The target is a DUF6933 domain-containing protein from Celerinatantimonas, possibly just one domain of it. Its sequence is: MIQLQLSTTVHPALTHSDVDSYDSFRWEWSGHQFTIAQQECLLLMEQQSGYVMLFFDLTGPDYATFLRVWQRRLLAEVLTVSDLDPLSQSRLQFELLERCDQLHIGRRKTLISETMQTAVTGVQLLARHHQCLPENESDEFRWGVILNQARSFQGRTAYQHFTDNCQLWVDHIYATDESTQAIVWH

The binder is a 126-residue nanobody, which starts as: EVQLVESGGGLVQAGDSLRLSCTASGRTVSDSNVAWFRQAPGKEREFVSVIFMGLGVTDYADSVRGRFSISADSAKNTVYLQMNSLKPEDTAVYYCAVGDGGSWLKYYSENYVEHWGQGTQVTVSS

The site spans the target's helical residues Thr118, Thr121, Gly122, Leu125, Leu126, Arg128, His129, Ile146, Leu147 and Ala150, plus Arg151 and Ser152 in a loop. The nanobody meets it with its CDR2 and CDR3 loops. Numbering is sequential along each chain, not by an antibody scheme, and substitutions are always in the binder. All structures and outcomes here are computed predictions, not measurements.

Q: Binder Gly102, in CDR3, only grazes the target's Thr118. Is threonine in place of Gly102 predicted to strengthen or weaken the complex?

A: Weaken it. The variant has no reliable pose, so its contacts cannot explain why, and the starting design stays.

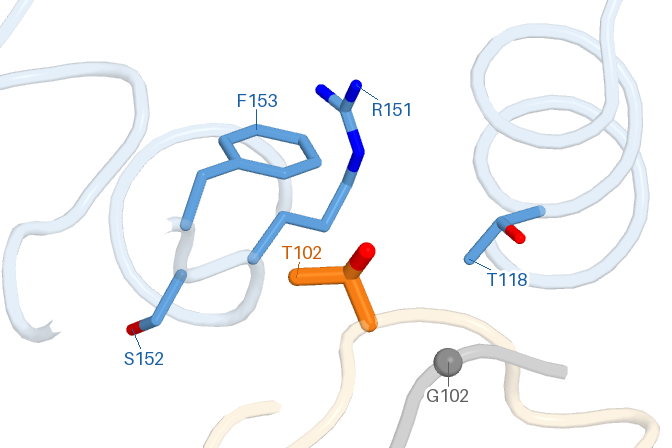
Threonine in place of Gly102 near target Thr118, Arg151 and Ser152, with the old residue gray, the new one orange and the target's residues blue. Only one of the repeated predictions is pictured each time, with dashes for its possible hydrogen bonds; some don't hold up in repeat predictions, and the text doesn't count them.

Q: Leu55, in CDR2, rests against the target's Leu125 and Ala150. What does tyrosine in place of Leu55 do to predicted engagement?

A: It probably weakens it, and no dependable pose emerges. A rigid ring with a polar tip may fit poorly where leucine lies between nonpolar side chains.

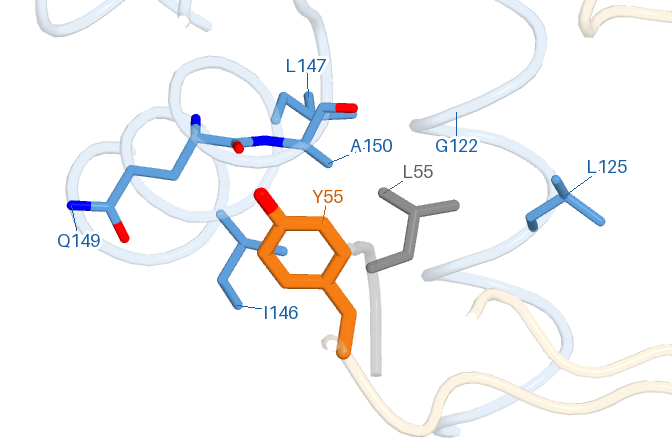
Tyrosine in place of Leu55, overlaid on the earlier pose near target Leu125, Ile146 and Ala150.

Q: Gly54, in CDR2, brushes the target's Ile146 and Ala150. Does leucine in place of Gly54 hurt predicted binding?

A: No, it helps, and this becomes the best design so far. Leu54 packs against Ala150, and binder Val57 gains contact with target Leu125. A side chain here plausibly covers surface that glycine leaves bare.

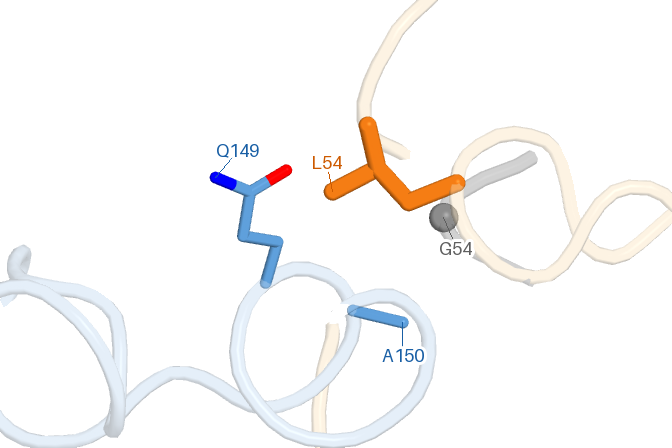
Leucine in place of Gly54, beside target Gln149 and Ala150.

Q: Leu55 now touches the target's Leu125, Leu126 and Ala150. Does valine in place of Leu55 strengthen or weaken the modelled complex?

A: It weakens it greatly, leaving no credible pose. Valine is nonpolar too, but shorter and branched next to the backbone. Together with the tyrosine result, this suggests that shape matters here as well as hydrophobicity.

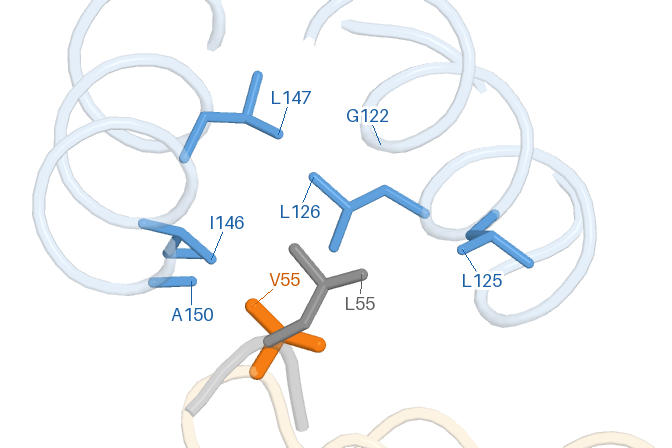
Valine in place of Leu55, overlaid on the earlier pose near target Leu125, Leu126 and Ala150.

Q: In CDR2, Gly56 and Thr58 skim the target's His129, and Asp59 forms a salt bridge with Arg128. In CDR3, Trp104 hydrogen-bonds to the backbone of target Thr118 and lies against Thr118, Thr121, Gly122, Leu125, Ala150 and Arg151. What engagement is expected with threonine in place of Gly56, serine in place of Thr58, glutamate in place of Asp59 and glycine in place of Trp104?

A: Probably weaker engagement, and the pose is uncertain. Removing the broad tryptophan ring is an obvious suspect, but this variant cannot separate the substitutions.

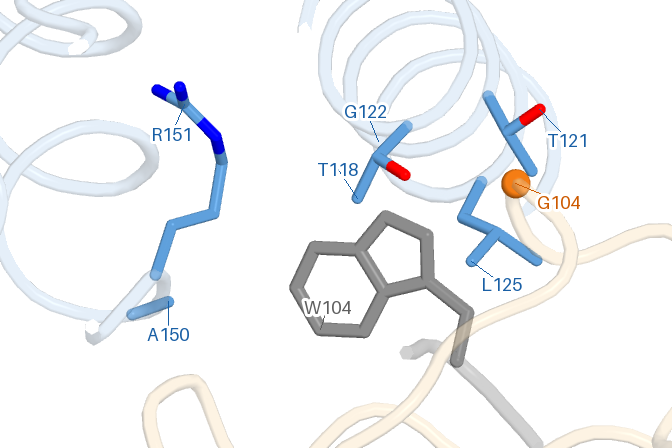
Glycine in place of Trp104, overlaid on the earlier pose near target Thr118, Thr121, Leu125 and Arg151.

Q: Leu54 contacts target Ala150, and Leu55 contacts Leu125, Leu126 and Ala150. Gly102 grazes Thr118, Arg151 and Ser152, while Tyr107 in CDR3 has no lasting contact. Does predicted binding suffer with phenylalanine in place of Leu54, isoleucine in place of Leu55, arginine in place of Gly102 and glycine in place of Tyr107?

A: Yes, badly, and no trustworthy pose remains. Isoleucine branches early, as valine does, and arginine could repel target Arg151, but neither is tested alone.

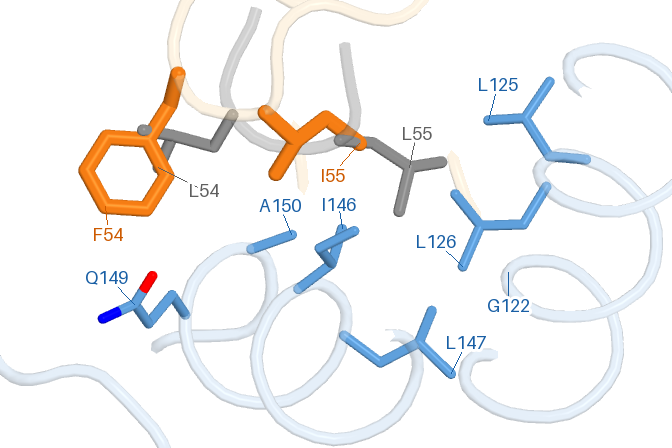
Isoleucine in place of Leu55 and phenylalanine in place of Leu54, near target Leu125, Leu126 and Ala150.

Q: Asp59 pairs with the target's Arg128. Is glutamate in place of Asp59, on its own, predicted to strengthen or weaken the complex?

A: Weaken it sharply, with no settled pose. The charge is unchanged, so the extra carbon may put the carboxylate out of position for the salt bridge. The earlier combination containing this substitution lost less, so effects do not simply add.

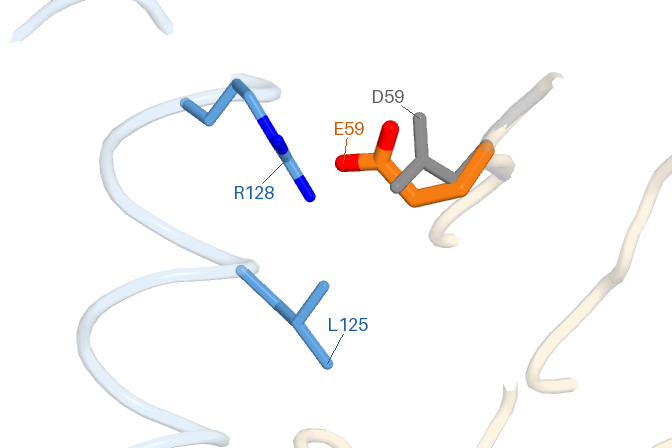
Glutamate in place of Asp59, overlaid on the earlier pose near target Leu125 and Arg128.

Q: Gly56 brushes target His129, and Val57 sits against Leu125, Leu126 and His129. Tyr107 and Tyr112, both in CDR3, make no steady contact. What is the predicted consequence of lysine in place of Gly56, threonine in place of Val57, arginine in place of Tyr107 and histidine in place of Tyr112?

A: Probably much weaker engagement, without a reliable pose. Threonine brings a hydroxyl to a largely nonpolar contact, and the added positive charges may suit an arginine-bearing site poorly. Any of the substitutions could be responsible.

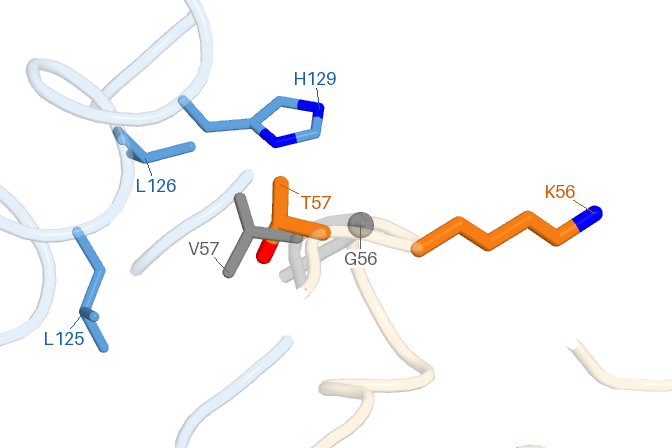
Threonine in place of Val57 and lysine in place of Gly56, overlaid on the earlier pose near target Leu125, Leu126 and His129.

Q: Tyr107 has no consistent partner on the target. Does valine in place of Tyr107 hurt predicted binding?

A: Yes, it does. Val107 has no partner either, but other contacts shift. Binder Val57 and Trp104 both lose target Leu125, while Asp59 gains it and Leu105 reaches target Gln117. Tyrosine may therefore help indirectly, by supporting the loops that bind.

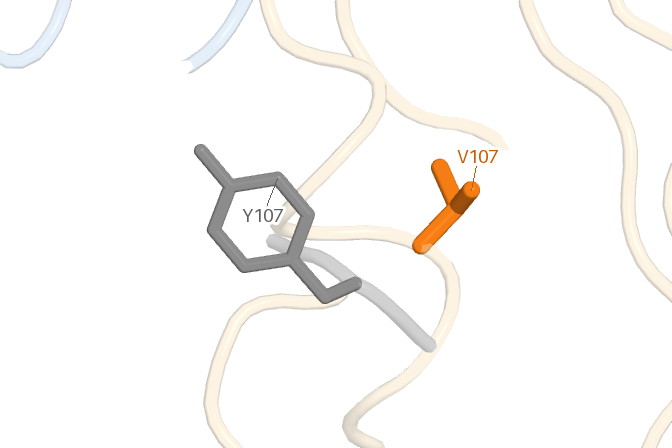
Valine in place of Tyr107, with the old binder overlaid on the new pose and no target residue close enough to draw.

Q: At the same position, still without a steady target contact, does phenylalanine in place of Tyr107 strengthen or weaken the modelled complex?

A: It weakens it, and the pose becomes uncertain. Only the hydroxyl is missing, so that group may have a structural role, though the contacts do not show one.

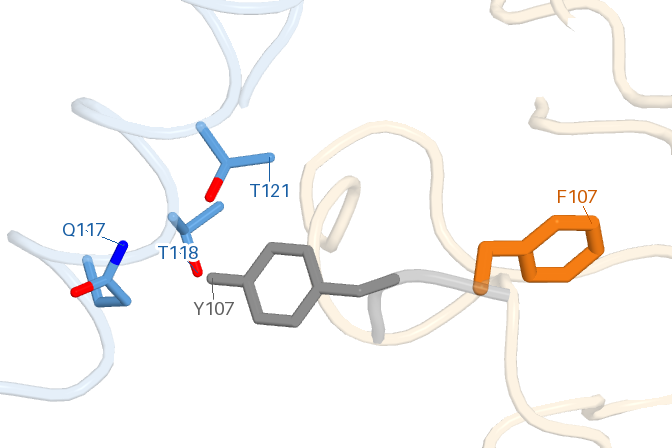
Phenylalanine in place of Tyr107, overlaid on the earlier pose near target Gln117, Thr118 and Thr121.

Q: Leu54 lies against the target's Ala150. How is engagement expected to respond to lysine in place of Leu54?

A: It probably grows stronger, and this variant becomes the best design so far. Lys54 keeps the Ala150 contact. Binder Thr58 gains a backbone hydrogen bond with target His129 and Asp59 packs against Arg128, although Val57 loses Leu125. Lysine's carbon chain can plausibly do leucine's job while its charged tip stays in water.

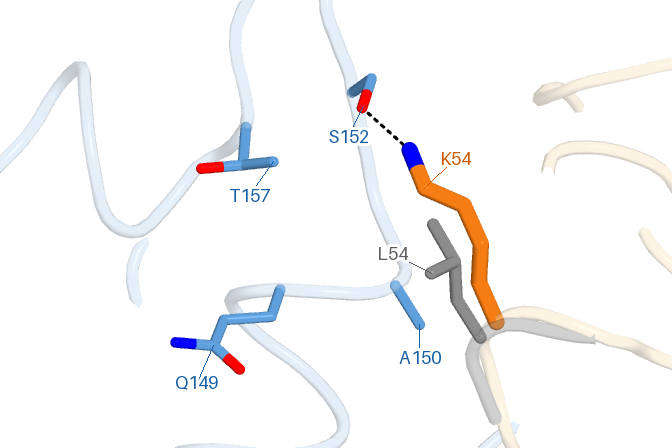
Lysine in place of Leu54, near target Gln149, Ala150 and Ser152.

Q: In CDR3, Gly102 and Ser103 skim target Thr118, Leu105 rests on Thr121, and Tyr112 makes no lasting contact. Is predicted binding hurt by threonine in place of Gly102, asparagine in place of Ser103, isoleucine in place of Leu105 and phenylalanine in place of Tyr112?

A: No, it improves greatly, and all of them carry forward in the best design so far. Thr102 packs against target Arg151, Ile105 keeps Thr121, and Asn103 and Phe112 have no steady contact. The Arg151 contact may contribute, but no single substitution can take the credit. Thr102 alone set the starting design back, so its value may depend on its neighbors or on Lys54.

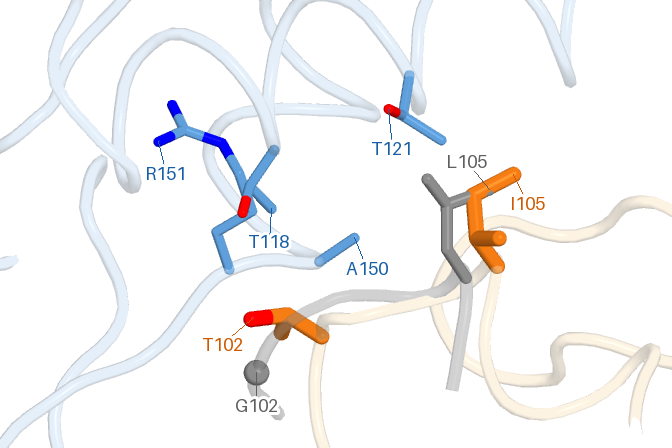
Threonine in place of Gly102 and isoleucine in place of Leu105, near target Thr118, Thr121 and Arg151.

Q: Phe52 in CDR2 packs against target Leu125, which Tyr108 in CDR3 only grazes. Leu55 contacts Leu125, Leu126 and Ala150, and Thr102 contacts Arg151. Is the complex predicted to strengthen or weaken with asparagine in place of Phe52, arginine in place of Leu55, valine in place of Thr102 and asparagine in place of Tyr108?

A: It weakens severely and has no convincing pose. Polar or charged groups replace much of the hydrophobic cover around Leu125, a likely cost, though the individual effects are unknown.

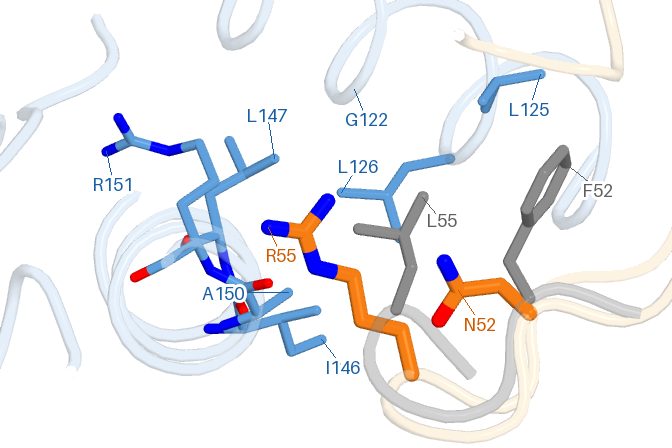
Arginine in place of Leu55 and asparagine in place of Phe52, overlaid on the earlier pose near target Leu125, Leu126 and Ala150.

Q: Phe52 and Leu55 share target Leu125, with Leu55 also on Leu126 and Ala150. Gly56 brushes His129, and Asp59 both packs against Arg128 and forms a salt bridge with it. What engagement is predicted with isoleucine in place of Phe52, methionine in place of Leu55, proline in place of Gly56 and asparagine in place of Asp59?

A: Probably far weaker engagement, with no dependable pose. Asparagine lacks the charge for a salt bridge, proline restricts the backbone, and the nonpolar residues change shape. Which matters most is unresolved.

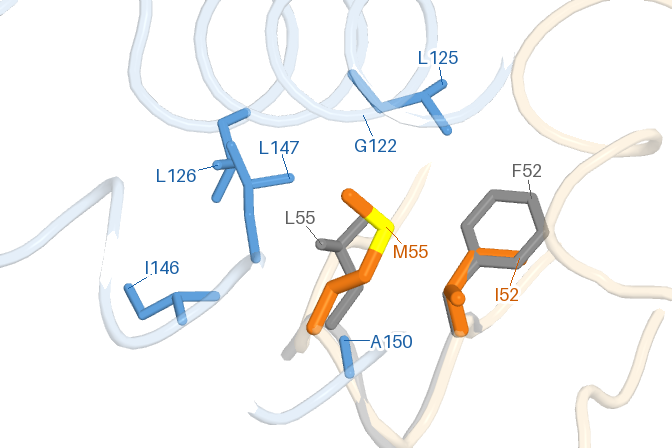
Methionine in place of Leu55 and isoleucine in place of Phe52, overlaid on the earlier pose near target Leu125, Leu126 and Ala150.

Q: Met53, in CDR2, has no steady contact with the target. Does glycine in place of Met53 hurt predicted binding?

A: Yes. Gly53 makes none either, so the contacts offer no explanation. Glycine may loosen the loop that presents Phe52, Lys54 and Leu55.

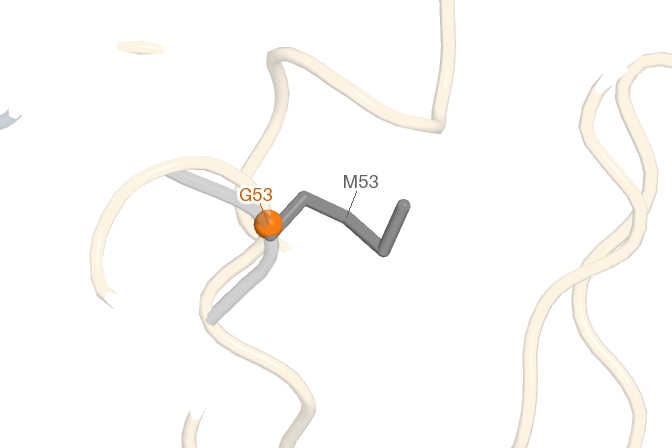
Glycine in place of Met53, with no target residue close enough to draw.

Q: Asn111, in CDR3, has no regular partner on the target. Does glycine in place of Asn111 strengthen or weaken the modelled complex?

A: Neither, to any clear degree, and the best design so far keeps Asn111. Gly111 also lacks a steady contact, and the side chain here seems to matter little.

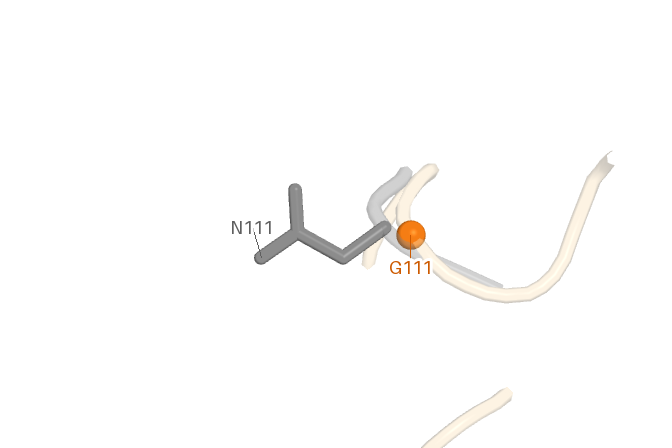
Glycine in place of Asn111, with no target residue near enough to show.

Q: Lys54 touches target Ala150 and Thr102 touches Arg151, while Val29 in CDR1 and Ser109 in CDR3 have no lasting contacts. What is the expected effect on engagement of isoleucine in place of Val29, leucine in place of Lys54, asparagine in place of Thr102 and threonine in place of Ser109?

A: It probably weakens. Leu54 keeps Ala150, which binder Trp104 now also touches. Asn102 trades the Arg151 packing for a hydrogen bond to the backbone of target Ser152, and Ile29 and Thr109 make no steady contact. The loss fits the earlier preference for Lys54, though the other substitutions may share the blame.

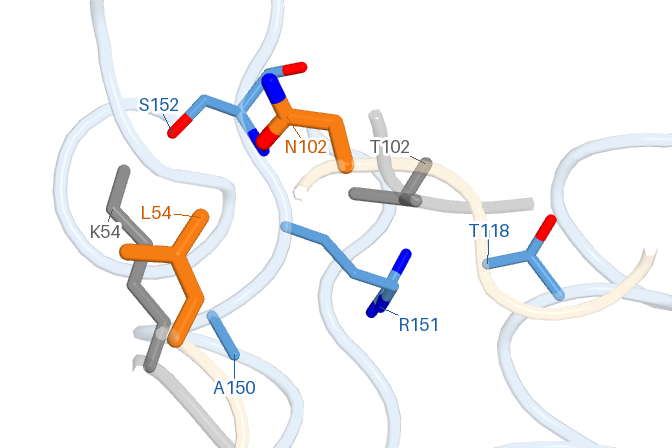
Asparagine in place of Thr102 and leucine in place of Lys54, near target Ala150, Arg151 and Ser152.

Q: Tyr107 still has no steady target contact. With Lys54 and the revised CDR3 present, does phenylalanine in place of Tyr107 hurt predicted binding?

A: Yes, heavily. Phe107 has no steady contact either, yet binder Trp104 gains target Ala150 and Ile105 gains Gln117 and Thr118. Extra contacts need not mean a better design. They do not explain this loss, but they suggest that the hydroxyl influences how CDR3 sits.

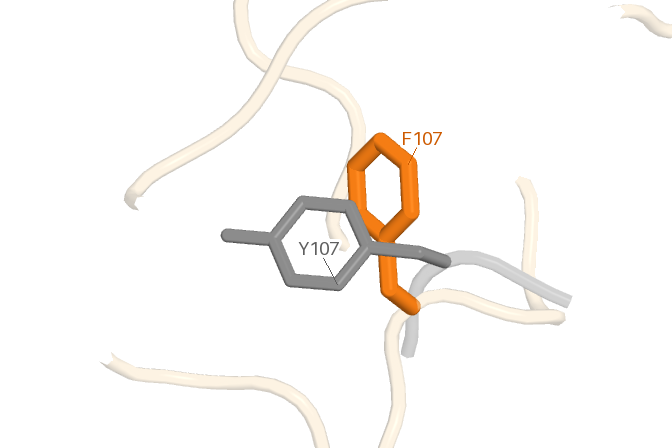
Phenylalanine in place of Tyr107, with no target residue close enough to draw.

The best design overall carries Lys54, Thr102, Asn103, Ile105 and Phe112. It is predicted to bind far better than the start, and its interface is modelled with confidence. Its sequence is: EVQLVESGGGLVQAGDSLRLSCTASGRTVSDSNVAWFRQAPGKEREFVSVIFMKLGVTDYADSVRGRFSISADSAKNTVYLQMNSLKPEDTAVYYCAVGDGTNWIKYYSENFVEHWGQGTQVTVSS

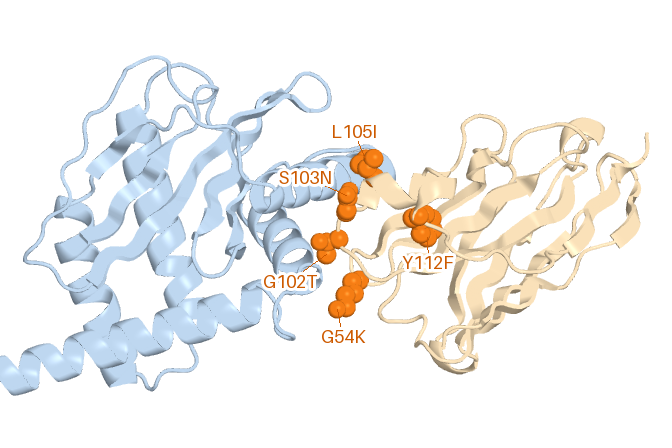
The whole final complex, with the target pale blue, the binder pale orange and the side chains that differ from the start as orange spheres.

For this target, the predictions favor closely fitted hydrophobic side chains around Leu125. Binder Phe52, Leu55 and Trp104 converge there, with Trp104 also spanning target Thr118, Thr121, Gly122 and Arg151. Leu55 extends to target Leu126 and Ala150, and neither tyrosine nor valine replaces it well. Binder Val57 covers target Leu126 and His129, and Ile105 covers Thr121.

Around that core, the predictions favor a short acid at binder position 59 for target Arg128, Thr58 hydrogen-bonding with His129, and a long side chain at 54 against Ala150, lysine more than leucine. Thr102, against target Arg151, is favored only in the company of the other retained substitutions. The binder's framework Arg65 lies close to target Arg128, a possible repulsion left untested.

The predictions argue against assuming that a similar side chain is safe, as glutamate at 59 and valine at 55 show. They also favor keeping binder Met53 and Tyr107, hydroxyl included, even though neither steadily touches the target.